The target is a YlxR family protein from Actinomycetaceae.

Target sequence: MHVAPLPRTCVGCRAKDDRARLVRVAVDASSAVVDERRVLPGRGAWVHPDPACLARALRTRAFDRALRVRGIDVSSLHAWREAIVGGV

Starting minibinder sequence: DEGGRTPAGREFFKQLRHFLRFFGKYNEETLRAIYRFFEENPNATFEDFKRFLESLGIPVDSPIYMKMAAYHLRKFKKLAREARRERAQ

The predicted pose of the binder on its target:
């Protein structure tokens, strides 16, 4: 019997979704970084690769709470959001 | 390393650090190699940059990675050009 992976909650929109449609974010050297290959150890946060979900998660400091690192450096995630919207 | 002394040069290195952290490849040698790449290749194409990144062990083989590389190619070219102008006057 094949057991599907458990769904995860997007930290931006708060909806549950299949992990295949979410991107894992993890802690690396005190920064929140995209872990697309899902190889970084420790606690992960999950987010839709969507500008609105990223914007909400960044605005509300949701990654701090999900990763349990207050004031975590999210600058790489801001850069990712900018790239998604096409360089605005 | 005088590229970091002007406003555009400082912004270039700030954005480059965020870029390298995104790929989990931050270190000073890689940072300098990319800075030198843009100094030596002001008209680099996406394929030029992709090939160079891959030579540094930075894979550009997924939609997320390709979009990040394409967006930052444009940004780095602009900032490097701007920094050269600032150094000239």
């Amino acid at each position: 019997m094949h057991v599907a992976p458990l769904p995860r909650t997007c930290v931006g929109c708060r909806a549950k979704d299949d992990r295949a449609r979410l991107v894992r974010v993890a802690v690396d050297a005190s920064s929140a970084v995209v872990d697309e290959r899902r190889v970084l150890p420790g606690r992960g946060a999950w987010v839709h690769p969507d500008p609105a979900c990223l914007a909400r998660a960044l605005r509300t400091r949701a990654f701090d709470r999900a990763l349990r690192v207050r004031g975590i450096d999210v600058s790489s995630l801001h850069a990712w959001r900018e790239a998604i919207v096409g360089g605005v | 390393d005088e590229g970091g002394r002007t406003p555009a040069g400082r912004e270039f290195f700030k954005q480059l650090r965020h870029f390298l952290r995104f790929f989990g490849k931050y270190n000073e040698e890689t940072l300098r190699a990319i800075y030198r790449f843009f100094e030596e290749n002001p008209n680099a194409t996406f394929e030029d940059f992709k090939r160079f990144l891959e030579s540094l062990g930075i894979p550009v083989d997924s939609p997320i990675y390709m979009k990040m590389a394409a967006y930052h190619l444009r940004k780095f070219k602009k900032l490097a050009r701007e920094a050269r102008r600032e150094r000239a006057q």

All structures and binding effects described here are computed predictions, not measurements.

## Mutant 1: M68I

Is the binder predicted to bind better or worse after M68I?

Result: Worse. On binder helix 4, M68 rests against target A79 and W80, whereas I68 yields no reliable model of the complex. Flexible methionine probably fits this patch better than a shorter, branched side chain. The starting design remains the parent sequence, the best so far and the basis for the next mutant.

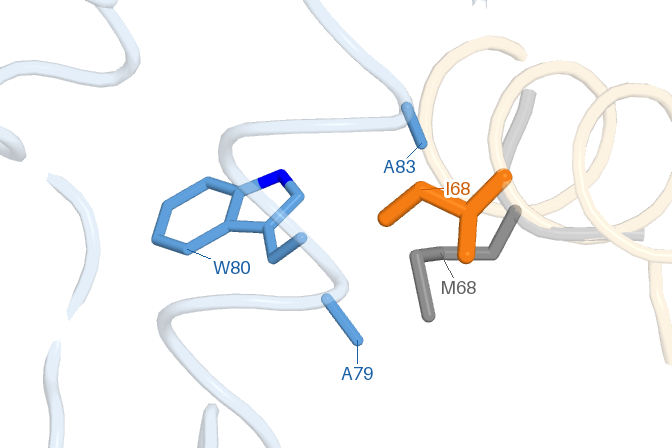
M68I overlaid on the parent pose beside target A79, W80 and A83, with the old side chain gray, the new one orange and target residues blue. In every panel, a dashed line is a polar contact in that particular model; only those that persist from model to model count as bonds in the text.

## Mutant 2: L16A+Y26L

What is the expected consequence of L16A+Y26L for binding?

Result: Greatly enhanced binding. Neither binder position, 16 in helix 1 or 26 in a loop, touches the target consistently before or after. Contacts do not explain the gain, and neither mutation can be credited alone. Both enter the parent sequence.

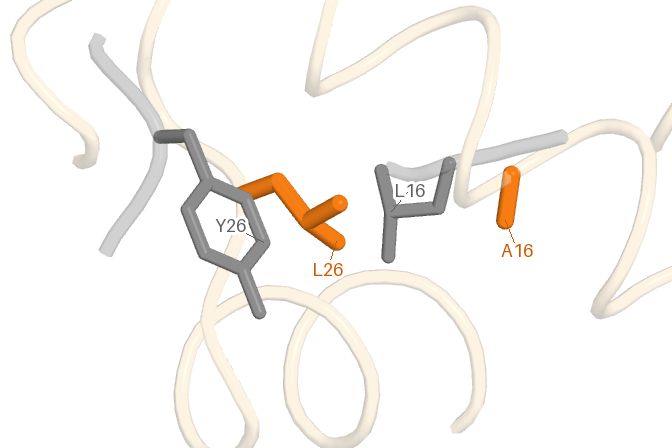
L16A+Y26L, with no target residue near enough to show.

## Mutant 3: F23H

Is the modelled effect of F23H on affinity enhancing, neutral or detrimental?

Result: Strongly enhancing. In binder helix 1, F23 has no lasting target contact, and H23 only grazes target V33. Its neighbour F22, however, gains a backbone-to-backbone hydrogen bond with target V34 while leaving target S76. Binder R74 loses a hydrogen bond to the target G86 backbone. Histidine may help indirectly, letting F22 settle against the target strand. F23H is carried forward.

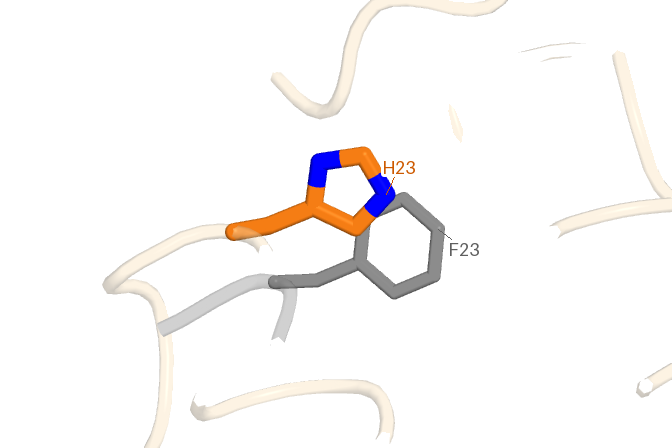
F23H, with no target residue within drawing range.

## Mutant 4: R21H+Y71Q

Following R21H+Y71Q, how does the binder compare with the parent sequence?

Result: It is predicted to bind far worse. Binder R21, on helix 1, forms a salt bridge with target D73 and a hydrogen bond with S75. Binder Y71, on helix 4, lies against target E82, A83 and G86. The mutant cannot be placed reliably. Both replacements shorten the side chain, but their effects cannot be separated.

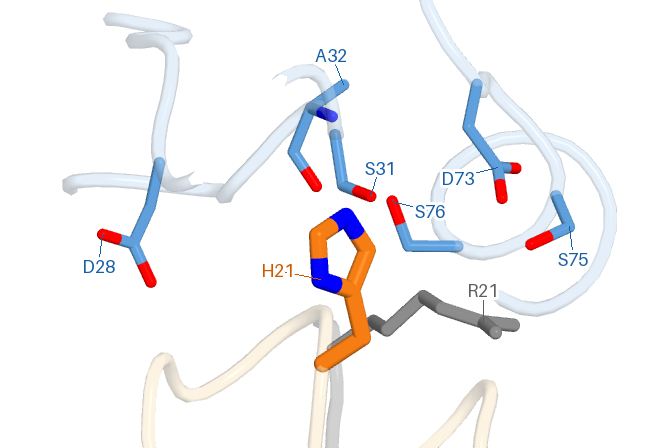
R21H overlaid on the parent pose, near target S31, D73 and S75.

## Mutant 5: H72F

Should we expect better or worse binding after H72F?

Result: Much worse. On binder helix 4, H72 only brushes target A79. F72 packs against it, but binder F22 loses its backbone hydrogen bond to target V34. The larger ring may shift the binder, gaining local contact at a cost elsewhere.

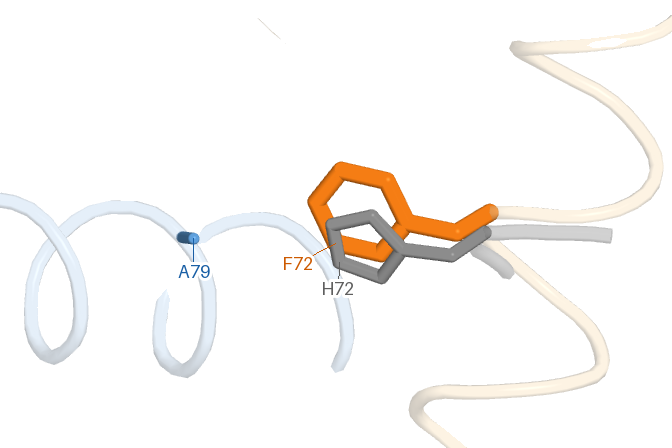
H72F beside target A79.

## Mutant 6: R74K

What does R74K do to predicted binding?

Result: It leaves binding about the same. R74, on binder helix 4, just reaches target G87, and K74 makes no consistent contact. That marginal touch appears dispensable. The parent sequence keeps R74.

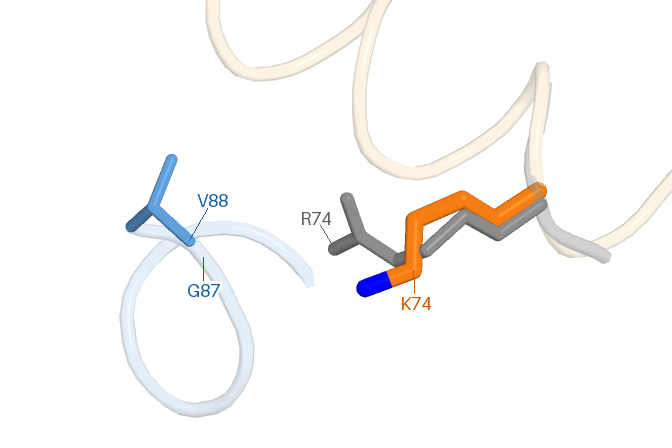
R74K near target G87 and V88.

## Mutant 7: P59N

How would you classify the computed effect of P59N on affinity?

Result: Strongly detrimental. P59, in a binder loop, rests against target R37, while N59 gives no dependable bound arrangement. Proline's rigid ring may both supply packing and shape the loop.

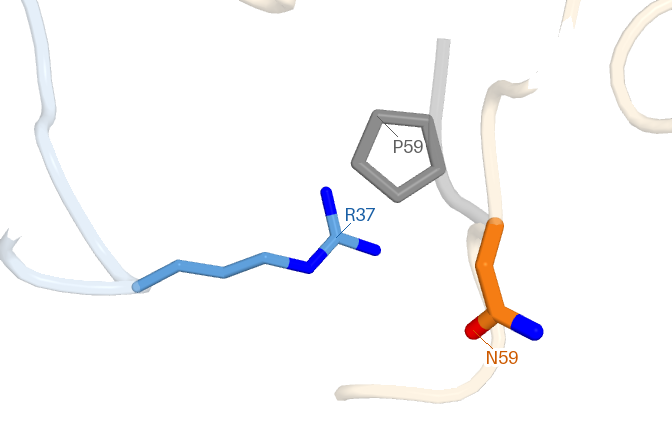
P59N beside target R37.

## Mutant 8: R74F

With R74F, how does binding compare with that of the parent sequence?

Result: It is predicted to be far weaker. F74 loses arginine's glancing contact with target G87. Binder P59 also leaves target R37, although binder F22 regains target S76. Since lysine is tolerated, this peripheral position may prefer a flexible, positively charged side chain.

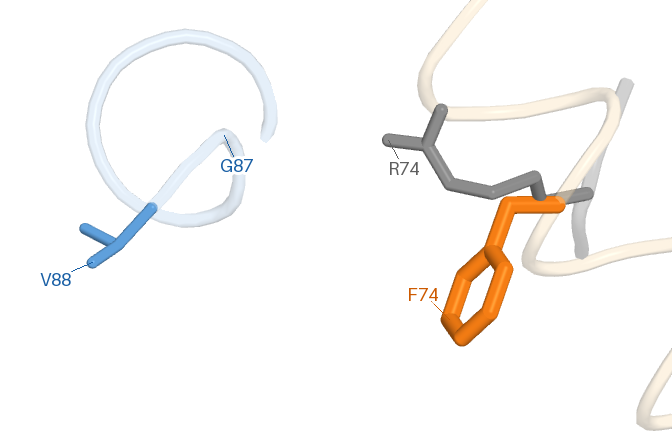
R74F near target G87 and V88.

## Mutant 9: I64K

Would modelled binding be better or worse after I64K?

Result: Much worse. I64, on binder helix 4, nestles against target V23, E36 and W80. With lysine, no convincing complex emerges, plausibly because burying a charge in this largely nonpolar site is costly.

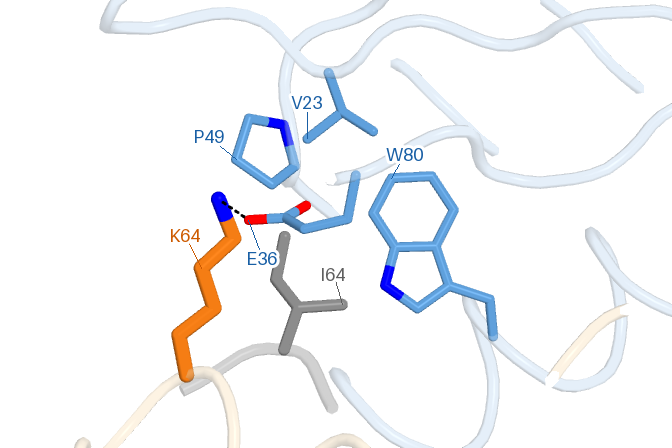
I64K among target V23, E36, P49 and W80.

## Mutant 10: D61E

What binding consequence is predicted for D61E?

Result: Sharply reduced binding. D61, in a binder loop, forms a salt bridge with target R37. Glutamate keeps the charge, yet the binder's placement becomes uncertain, suggesting that side-chain length matters here.

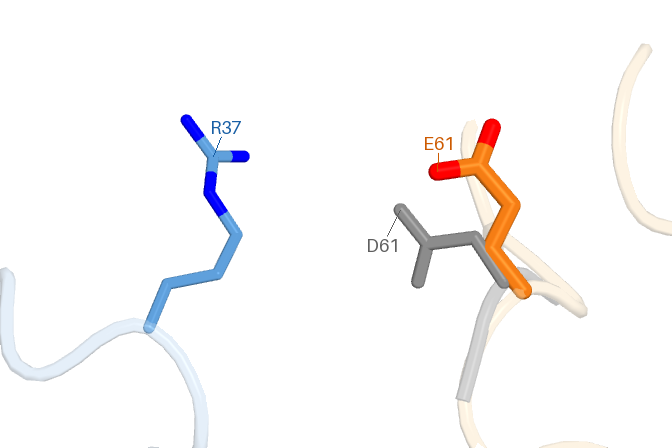
D61E beside target R37.

## Mutant 11: F22Y

Is F22Y enhancing, neutral or detrimental for predicted affinity?

Result: Strongly detrimental. Binder F22 contacts target V34 and W80, and its backbone hydrogen-bonds to that of V34. Y22 gives no trustworthy pose. Its added hydroxyl may lack room or a polar partner.

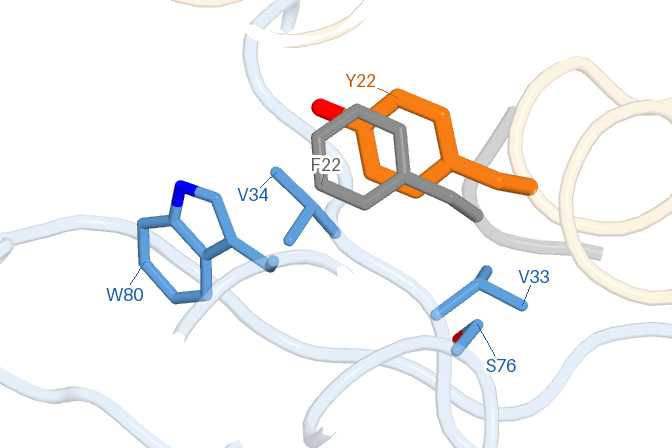
F22Y among target V33, V34, S76 and W80.

## Mutant 12: D61Y

Following D61Y, how does the binder fare against the parent sequence?

Result: It is expected to bind far worse. Tyrosine cannot replace aspartate's salt bridge to target R37, and the complex is not reliably modelled. Together with D61E, this suggests that position 61 needs both negative charge and a short reach.

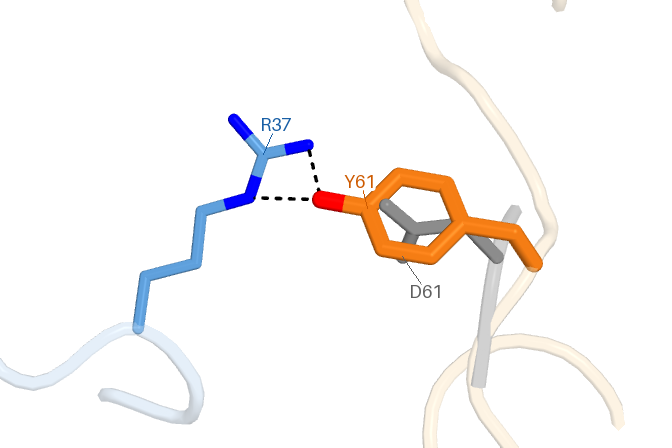
D61Y beside target R37.

## Mutant 13: R21Y

Does R21Y make computed binding better or worse?

Result: Much worse. The mutation removes the arginine that pairs with target D73 and hydrogen-bonds to target S75, leaving no clear binding pose. A long, positive side chain seems important, consistent with R21H+Y71Q.

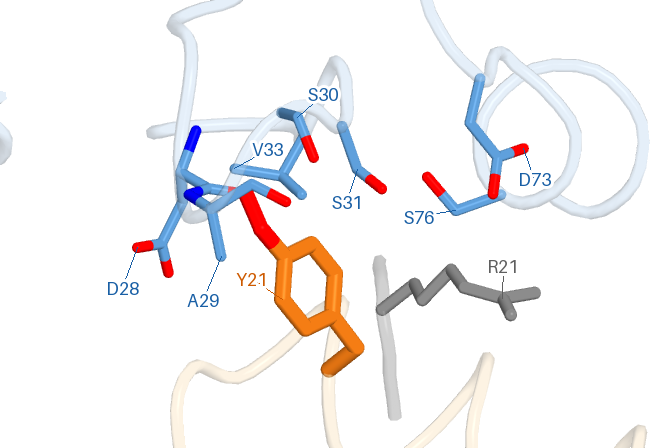
R21Y near target D28, S31, D73 and S76.

## Mutant 14: H18I

How would you summarise the predicted effect of H18I?

Result: Enhanced binding. On binder helix 1, H18 touches and hydrogen-bonds to target S75, while I18 keeps only the packing. Binder F22 regains target S76, and binder Y71 gains a hydrogen bond to target E82 while leaving G86. A better overall fit may outweigh the lost bond. H18I joins the parent sequence.

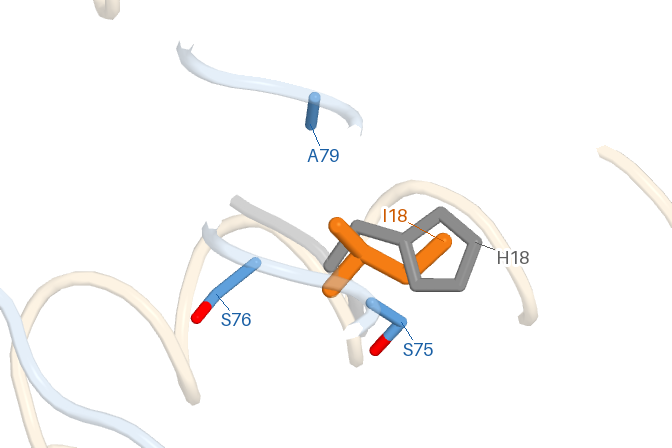
H18I beside target S75, S76 and A79.

## Mutant 15: P59W+I64E

Is P59W+I64E expected to be enhancing, neutral or detrimental for affinity?

Result: Detrimental. Binder W59 only skims target R37, against which proline packs. Like isoleucine, binder E64 contacts target E36 and W80. It adds contact with target P49 and hydrogen bonds to W80 and, through backbone, E36, but brings its negative charge close to E36.

Binder S62 gains packing with target E36, and binder Y65 gains packing and a hydrogen bond with target V34, while binder K67 leaves target A83 and I84. Repulsion and lost packing may outweigh the additions, though neither mutation can be blamed alone. Neither is kept.

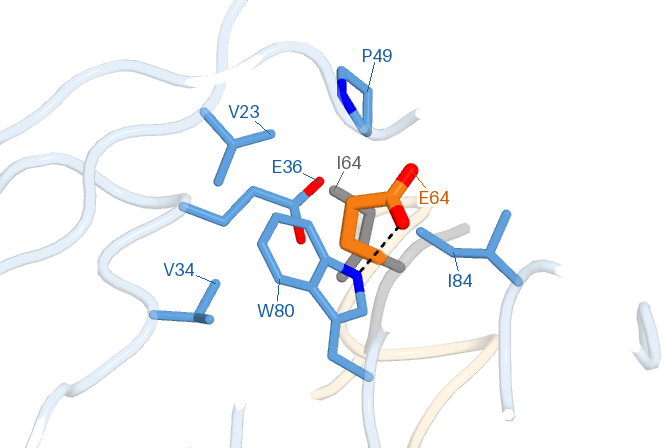
I64E among target V23, E36, P49 and W80.

## Mutant 16: H23D

After H23D, how does the binder compare with the parent sequence?

Result: It is predicted to bind far worse. Binder position 23 trades a faint contact with target V33 for one with V34. Binder I64 gains target V23, but binder P59 and K67 lose target R37 and A83 respectively, and binder Y65 loses its hydrogen bond to the target E36 backbone. As with F23H, the effect seems indirect.

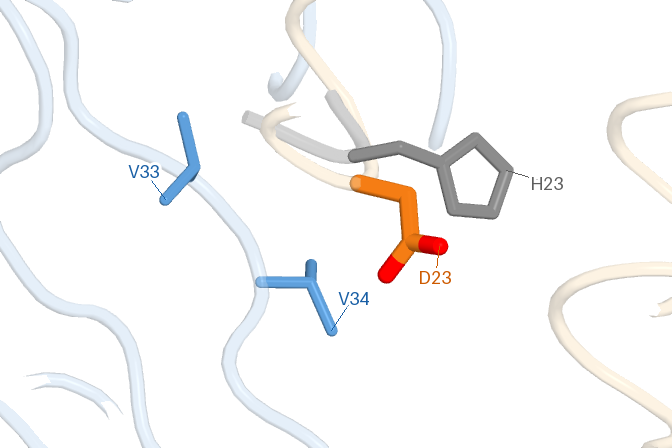
H23D near target V33 and V34.

## What this target wants

The best design overall carries L16A+H18I+F23H+Y26L and is predicted to bind far better than the starting design.

Final sequence: DEGGRTPAGREFFKQARIFLRFHGKLNEETLRAIYRFFEENPNATFEDFKRFLESLGIPVDSPIYMKMAAYHLRKFKKLAREARRERAQ

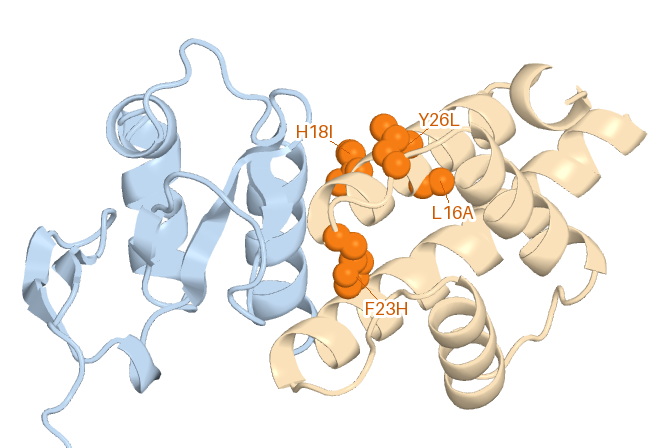
The final complex, with the target pale blue, the binder pale orange and side chains that differ from the start as orange spheres.

The predictions favor a closely fitted hydrophobic centre, with binder F22, I64 and M68 around target W80 and the F22 backbone bonded to target V34. Two salt bridges flank it: long binder R21 to target D73, and short binder D61 to target R37, where binder P59 also packs. Binder S62 and Y65 hydrogen-bond to target E36, and binder K67 and Y71 rest on the target helix around A83, though none of these four is tested alone.

On the binder, the models also prefer isoleucine at 18, histidine at 23 and 72, arginine or lysine at 74, and A16 with L26 as a pair. They disfavor charge at 64, tyrosine at 22, isoleucine at 68, aspartate at 23, phenylalanine at 23, 72 or 74, and the tested replacements of R21, P59 and D61.